Nanobody designs against a bacterial winged helix DNA-binding domain-containing protein

Target sequence: MIIPDDIDPVIHERVRLLIIATLALVPEMSFNELKSTLSLTDGNLSGHSRKLEDAGYIEIEKSFQGRRPHTVLRLTKKGRLAYQRHLEMLRTIVERAEEMQE

Starting nanobody (the binder), numbered sequentially along its chain: QVQLVETGGGLVQAGGSLRLSCAASGNIRSLDAIGWYRQAPGKQRELVAAILFQDLLVYADSVQGRFTISRDNAKNAVYLQMNSLTPEDTAVYFCNAKAFDKRRGLELISYWGQGTQVTVSS

Modelled complex:
Amino acid sequence: MIIPDDIDPVIHERVRLLIIATLALVPEMSFNELKSTLSLTDGNLSGHSRKLEDAGYIEIEKSFQGRRPHTVLRLTKKGRLAYQRHLEMLRTIVERAEEMQE
Amino acid sequence: QVQLVETGGGLVQAGGSLRLSCAASGNIRSLDAIGWYRQAPGKQRELVAAILFQDLLVYADSVQGRFTISRDNAKNAVYLQMNSLTPEDTAVYFCNAKAFDKRRGLELISYWGQGTQVTVSS
Repeated sequence: MIIPDDIDPVIHERVRLLIIATLALVPEMSFNELKSTLSLTDGNLSGHSRKLEDAGYIEIEKSFQGRRPHTVLRLTKKGRLAYQRHLEMLRTIVERAEEMQE
Repeated sequence: QVQLVETGGGLVQAGGSLRLSCAASGNIRSLDAIGWYRQAPGKQRELVAAILFQDLLVYADSVQGRFTISRDNAKNAVYLQMNSLTPEDTAVYFCNAKAFDKRRGLELISYWGQGTQVTVSS
């Protein structure tokens, strides 16, 4: 089998992979900034963020800037490790395919 | 081992343009990211623009529509075109690459350039 059976289905989804990869670039990002950056709708970002939060891969912090609600997302240590393992798995798949050709 | 060298910084009047270049040595073809960060005096380093997975462009809200990131794979270079500059864009701009080093296990390595100063006068 070229592709491992234990691909992380939470991270492998296209939008969630983009969210994690973007959050890995910065210490944190506001919901509105992330939405604008990835050109997502409120519902799409909210739904995918909840799945990432349920898996423990991101934290969602709600606070206030004055009287205005402010929602910030951060990649957790667990999420960062899961992302790094996902990237390594993809690279390992390519490396194993090359070794089998020899 | 990736080495990054930034060029193109300088002094420009508000409303002007600059083009930053980042020449990379070594192999930066991966599923990772390459892009630009900036740091103004007394502020935290912040993302400006990045290319994820070789073709997904990410921009900070503050530069959206004014800055354009691009790359030239033949020259192993990444560019940041900065238009409609304001004094708030004054900062040291750093090229950054995040590359996976298989020889070091599962570690995702960040490589930074030395930085290039951009100063926008009013």

All structures and effects on binding described here are computed predictions, not experimental measurements.

Design 1. L31Q replaces Leu31 in the binder's CDR1, which only grazes target Arg91. Predicted affinity improves over the starting sequence, and this design becomes the reference, the best so far and the basis for further replacements. Gln31 also just grazes Arg91. Elsewhere, binder Val58 gains packing on target Leu25, and binder Asp61 loses its hydrogen bond to target Ser36. A polar amide may suit this peripheral position better than a hydrocarbon side chain, although its own contacts do not explain the gain.

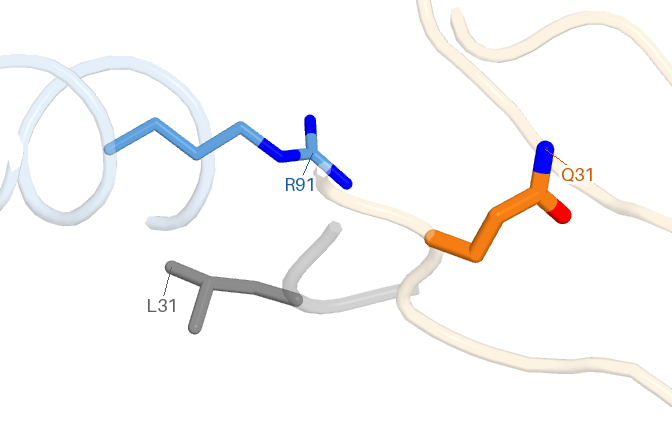
L31Q near target Arg91, with the earlier binder laid onto the new pose, the old side chain in gray, the new one in orange and the target in blue. The close-ups each come from a single predicted structure, whose polar contacts are dashed; the text counts only contacts that most of the models share.

Design 2. L108I changes Leu108 in CDR3, which packs against target Gln84 and Leu87. The variant is predicted to bind far less strongly than the reference and is set aside. No reliable bound pose emerges. Isoleucine is the same size as leucine and similarly hydrophobic, but it branches next to the backbone, so the position seems sensitive to shape.

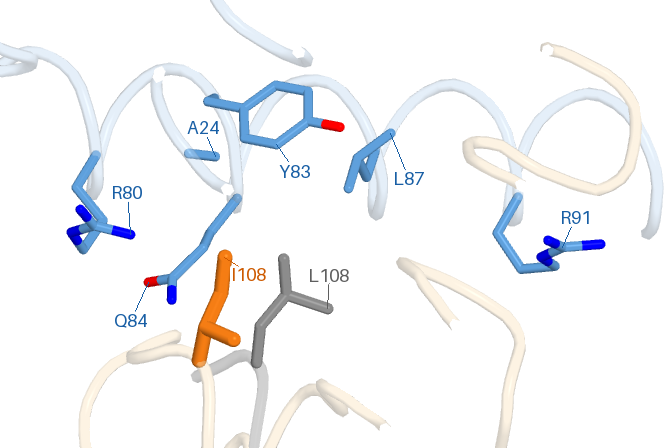
L108I with target Ala24, Arg80, Tyr83, Gln84, Leu87 and Arg91.

Design 3. E107L and L108A alter neighbors in CDR3: Glu107, which brushes target Gln84, and Leu108, which rests on target Gln84 and Leu87. The predicted consequence for complex formation is a large loss, so neither is kept. The binder has no dependable placement on the target. Alanine may be too short to supply leucine's packing, but the exchange of an acid for a hydrophobic residue at 107 could also be responsible.

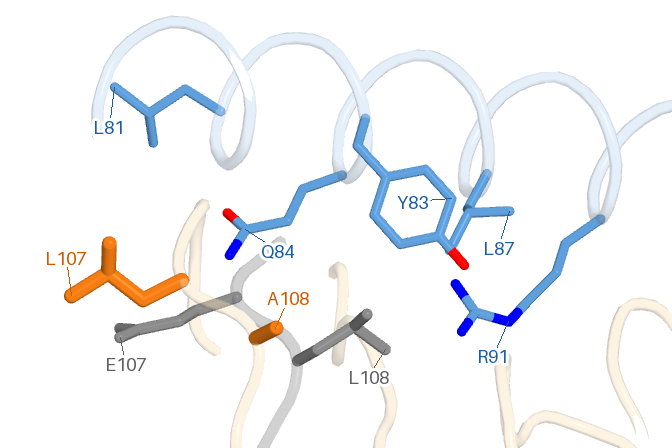
E107L and L108A with target Leu81, Tyr83, Gln84, Leu87 and Arg91.

Design 4. L52D puts an acid in place of CDR2 Leu52, which packs on target Ala21 and Leu25. Relative to the reference, the replacement is predicted to strongly disfavor complex formation, and Leu52 stays. The pose is too uncertain to assign contacts. This face of the target helix is nonpolar, and a carboxylate pressed against it would likely shed water without finding a compensating partner.

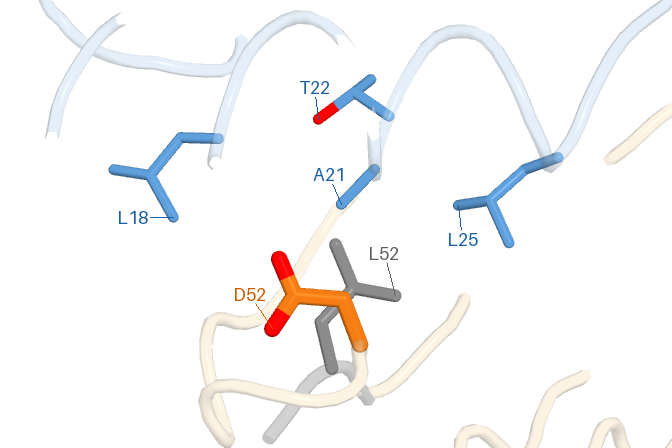
L52D laid onto the reference pose, with target Leu18, Ala21, Thr22 and Leu25.

Design 5. G105K and L106G change CDR3 at Gly105, which has no steady target contact, and Leu106, which packs on target Glu88. Affinity is predicted to rise, and the pair is carried forward in a new reference. Lys105 makes no lasting contact in this model, Gly106 lightly touches target Gln84 and Glu88, and binder Asp32 loses its salt bridge to target Arg91. Glycine may let the loop turn more easily, and a positive charge may suit the surroundings of Glu88, but the two effects cannot be separated.

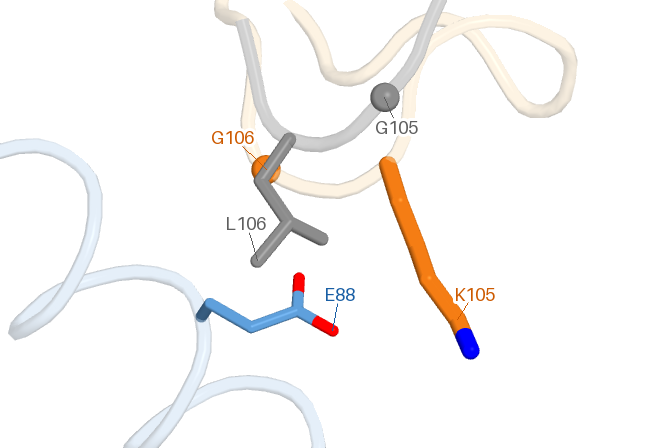
G105K and L106G near target Glu88.

Design 6. F100Y adds a hydroxyl to CDR3 Phe100, whose ring packs on target Leu87, Glu88 and Arg91. This variant is predicted to bind less strongly, and the reference stands. Tyr100 keeps the contacts with Glu88 and Arg91 but loses Leu87, while the salt bridge from binder Asp32 to target Arg91 returns. The hydroxyl may push the ring away from its nonpolar partner, a cost the restored ion pair evidently does not cover.

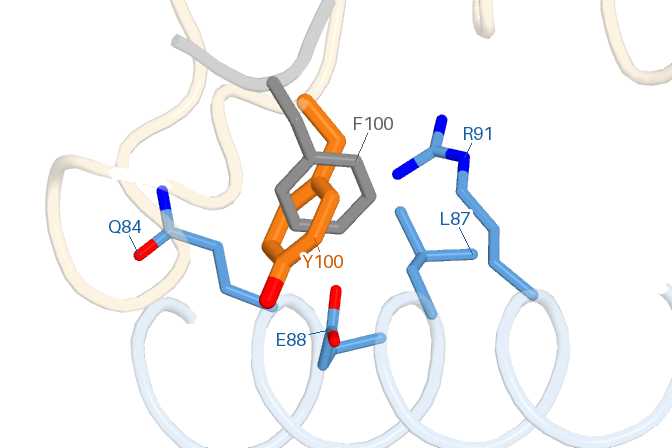
F100Y with target Gln84, Leu87, Glu88 and Arg91.

Design 7. A50R replaces CDR2 Ala50, whose methyl group sits against target Leu25. The expected effect on complex formation is a large loss, and the replacement is dropped. No trustworthy pose is found. Several binder side chains gather around Leu25, so a long, charged arginine probably finds neither room nor a polar partner there.

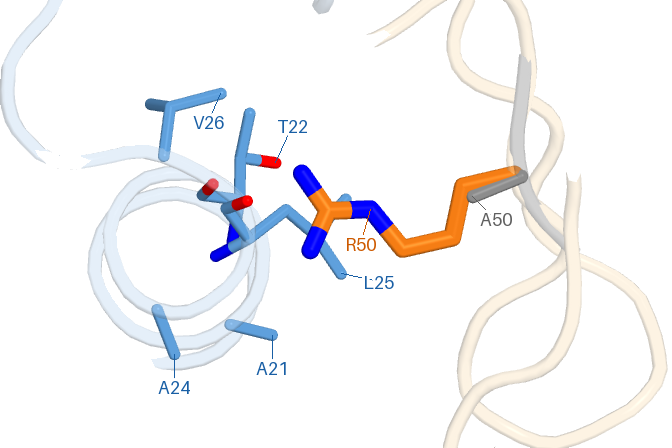
A50R laid onto the reference pose, with target Ala21, Thr22, Ala24, Leu25 and Val26.

Design 8. D32S removes the charge of CDR1 Asp32, which has no steady target contact in the current reference. As modelled, the replacement seems to strongly favor complex formation, and this design becomes the reference. Ser32 lightly touches target Tyr83 and Leu87, and the pose shifts. Binder Tyr37, Phe53 and Asp61 gain packing on target Leu25, Tyr83 and Ser36, respectively, while binder Leu47, Leu52 and Phe53 give up target Val26, Ala21 and Leu18. A small neutral residue probably lets the binder settle against the Tyr83 and Leu87 patch, where an unpaired acid would be costly.

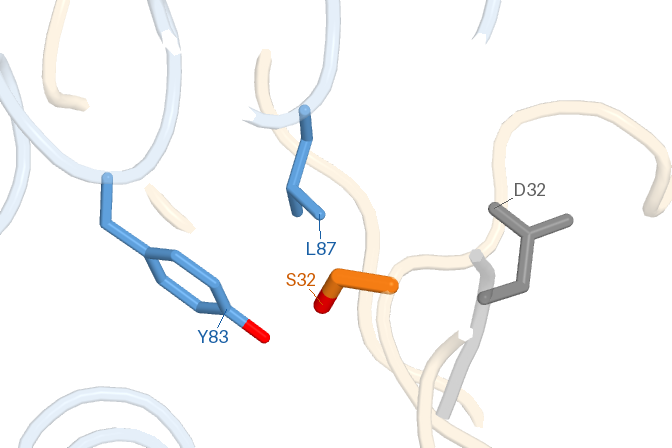
D32S beside target Tyr83 and Leu87.

Design 9. F53L replaces CDR2 Phe53, which spans two target helices by packing on Leu17, Ala21, Tyr83 and Leu87. Predicted affinity falls below that of the reference, which is retained. Leu53 reaches only Leu17, although binder Leu52 regains target Ala21. In this setting, the smaller side chain appears unable to cover the hydrophobic surface that the ring does.

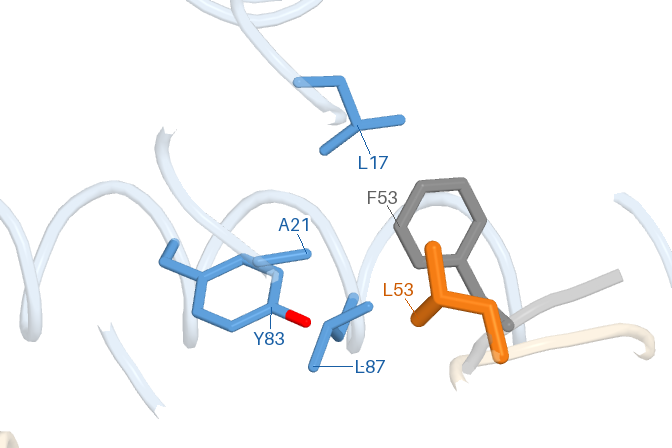
F53L with target Leu17, Ala21, Tyr83 and Leu87.

Design 10. L52I and F53L together change Leu52, which packs on target Leu25, and Phe53, which lies on target Leu17, Ala21, Tyr83 and Leu87. The double variant is expected to bind about as strongly as the reference and does not displace it. Ile52 packs on Ala21 and Leu25, and Leu53 on Leu17 and Ala21. Closer packing around Ala21 may offset the lost contacts with Tyr83 and Leu87, so an aromatic ring at 53 is not an absolute requirement.

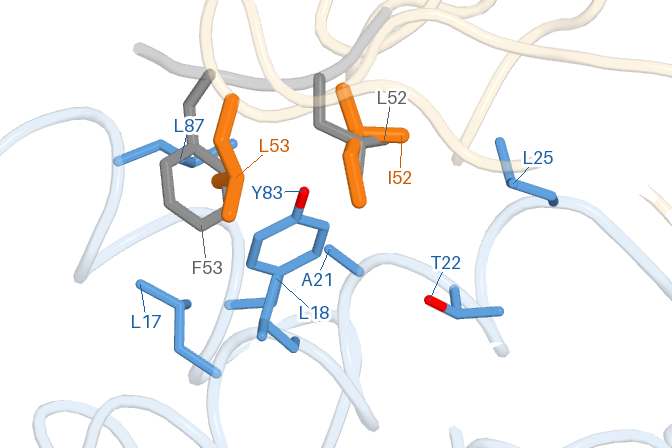
L52I and F53L with target Leu17, Leu18, Ala21, Thr22, Leu25, Tyr83 and Leu87.

Design 11. L52I alone changes the leucine that rests on target Leu25, leaving binder Phe53 in place. The computed result for complex formation is a loss, and the reference holds. Ile52 contacts target Ala21, Thr22 and Leu25 in a shifted pose. Binder Leu47, Phe53 and Leu56 pick up target Val26, Leu18 and Leu38, but binder Tyr37 and Ala50 lose their packing on Leu25, and binder Asp61 leaves target Ser36. Since L52I and F53L are each unfavorable alone but neutral together, isoleucine may fit well only beside the smaller neighbor.

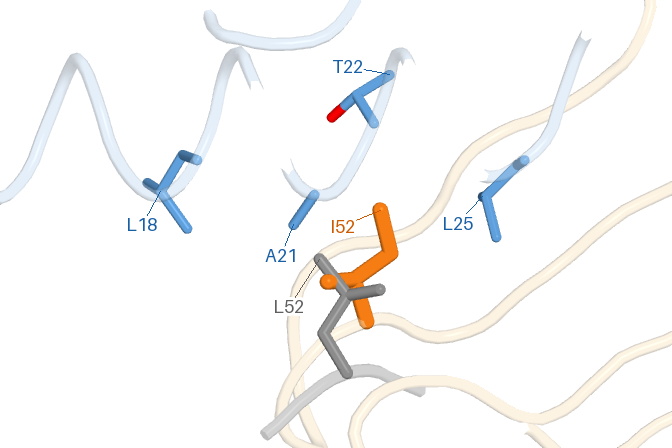
L52I with target Leu18, Ala21, Thr22 and Leu25.

Design 12. D101E lengthens CDR3 Asp101, which forms a backbone hydrogen bond with target Gln84. Relative to the reference, it is predicted to leave complex formation about unchanged and is not adopted. Glu101 keeps the bond, though binder Tyr37 loses its packing on target Leu25. A contact made through the backbone plausibly depends little on the length of the acidic side chain.

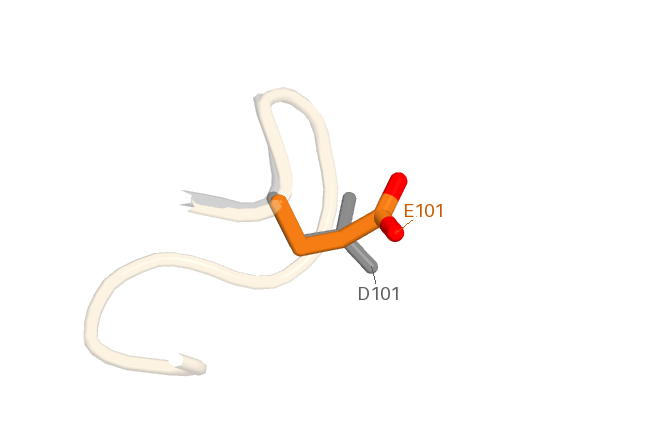
D101E, with no target residue close enough to be drawn.

Design 13. Q31L restores the original leucine in place of Gln31, which now has no steady target contact. Predicted affinity drops sharply, so Gln31 stays. Leu31 makes no steady contact either. Binder Leu47, Leu52 and Val58 gain packing on target Val26, Ala21 and Leu25, but binder Tyr37 stops packing on Leu25. A salt bridge present in the reference, from binder Lys105 to target Glu88, is also lost. The result agrees with design 1 and suggests that glutamine acts indirectly, perhaps through the shape or solvation of CDR1.

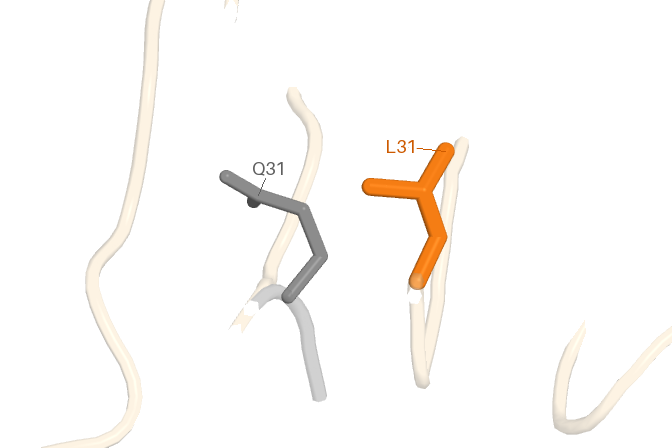
Q31L, shown without target residues because none lies close enough.

Design 14. R29S and S32D change CDR1 at Arg29, which lies near the like charge of target Arg91, and Ser32, which brushes target Tyr83 and Leu87. The variant is predicted to bind much less strongly and is discarded. Neither new residue holds a target contact, and the pose shifts. Binder Leu47, Leu52 and Leu56 gain target Val26, Ala21 and Leu18, while the packing that binder Tyr37, Phe53 and Asp61 acquired in design 8 disappears. That reversal makes Asp32 the likelier cause, although a contribution from R29S cannot be excluded.

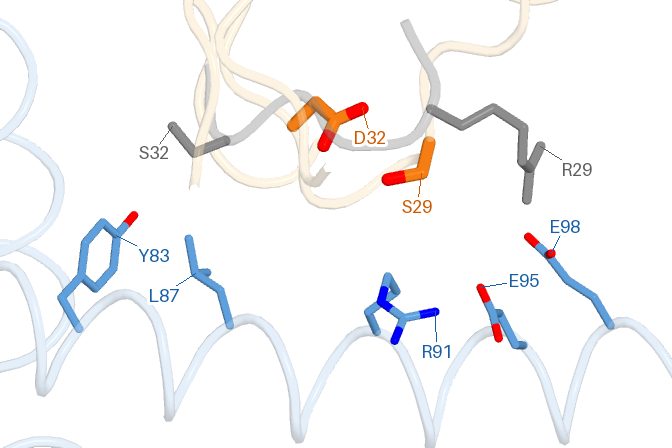
R29S and S32D with target Tyr83, Leu87, Arg91, Glu95 and Glu98.

Design 15. A33S adds a hydroxyl to CDR1 Ala33, which is in marginal contact with target Leu25. The prediction shows essentially no difference in complex formation, and the reference keeps alanine. Ser33 touches Leu25 just as lightly. Both residues are small, and the position is probably too loosely engaged for the added polarity to matter.

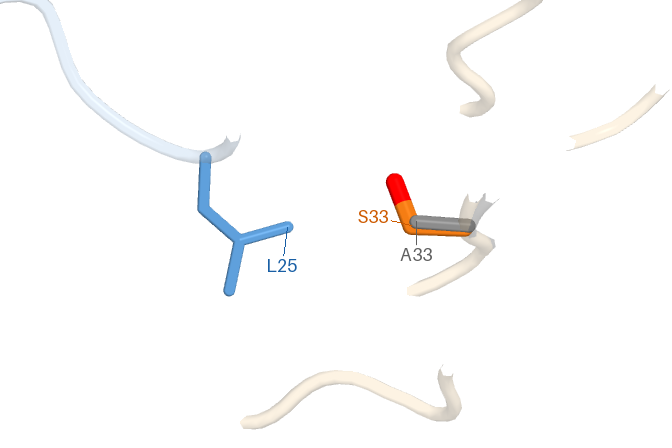
A33S next to target Leu25.

Design 16. R29L and G106V replace CDR1 Arg29, close to target Arg91, and CDR3 Gly106, which in the reference makes backbone hydrogen bonds with target Arg80 and Gln84. Together they are predicted to strongly disfavor complex formation, and neither is kept. The bound pose cannot be placed reliably. Leucine at 106 permits a pose in earlier designs, but valine's branch beside the backbone may hinder the turn that the loop now adopts. A hydrophobic residue at 29 may also be costly, and neither replacement is tested alone.

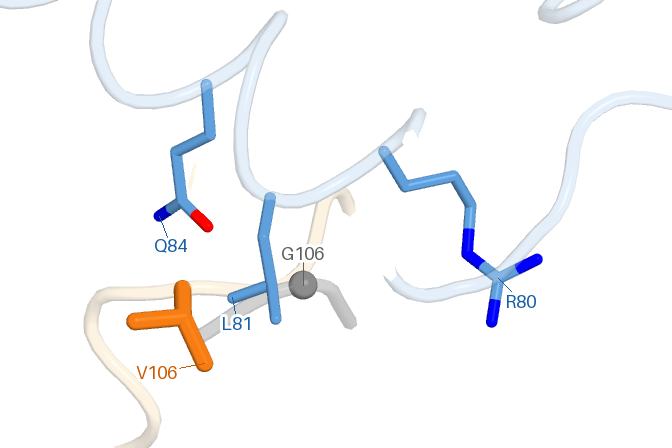
R29L and G106V laid onto the reference pose, with G106V shown near target Arg80, Leu81 and Gln84.

The best design overall is design 8, which carries L31Q, D32S, G105K and L106G. Its interface is modelled with confidence, and it is predicted to bind far more strongly than the starting nanobody.

Final sequence: QVQLVETGGGLVQAGGSLRLSCAASGNIRSQSAIGWYRQAPGKQRELVAAILFQDLLVYADSVQGRFTISRDNAKNAVYLQMNSLTPEDTAVYFCNAKAFDKRRKGELISYWGQGTQVTVSS

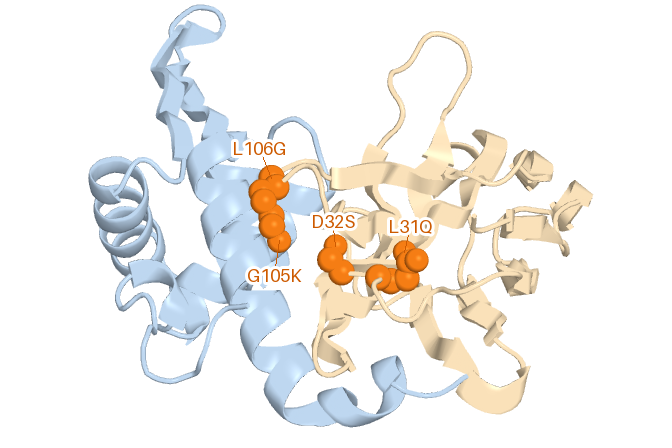
The final complex, with the target in pale blue, the binder in pale orange and the side chains that differ from the start as orange spheres.

Against this target, the predictions favor nonpolar packing on two neighboring helices. Target Leu25 is the hub of the first, surrounded by binder Tyr37, Leu47, Ala50, Leu52 and Lys98, with Tyr37 also hydrogen bonding to its backbone. A small residue at binder position 50 and leucine at 52 suit this site. Binder Phe53 bridges from target Leu17 and Ala21 to Tyr83 and Leu87 on the second helix, and leucine matches it only when paired with Ile52.

In CDR3, the predictions favor phenylalanine at 100, packed on target Arg80, Tyr83, Gln84 and Leu87, and leucine at 108, which in the final pose rests on target Ala24. Binder Lys105 and Gly106 are favored as a pair, providing a salt bridge to target Glu88 and backbone hydrogen bonds to Arg80 and Gln84. In CDR1, polar, uncharged residues fare best at 31 and 32 despite little direct contact, while positions 33 and, in CDR3, 101 accept conservative replacements.

The predictions argue against Arg50 or Asp52 beside the target's Leu25 patch, a hydroxyl on the ring at 100, isoleucine at 108 and leucine at 31. They also disfavor aspartate at 32, even though it can pair with target Arg91.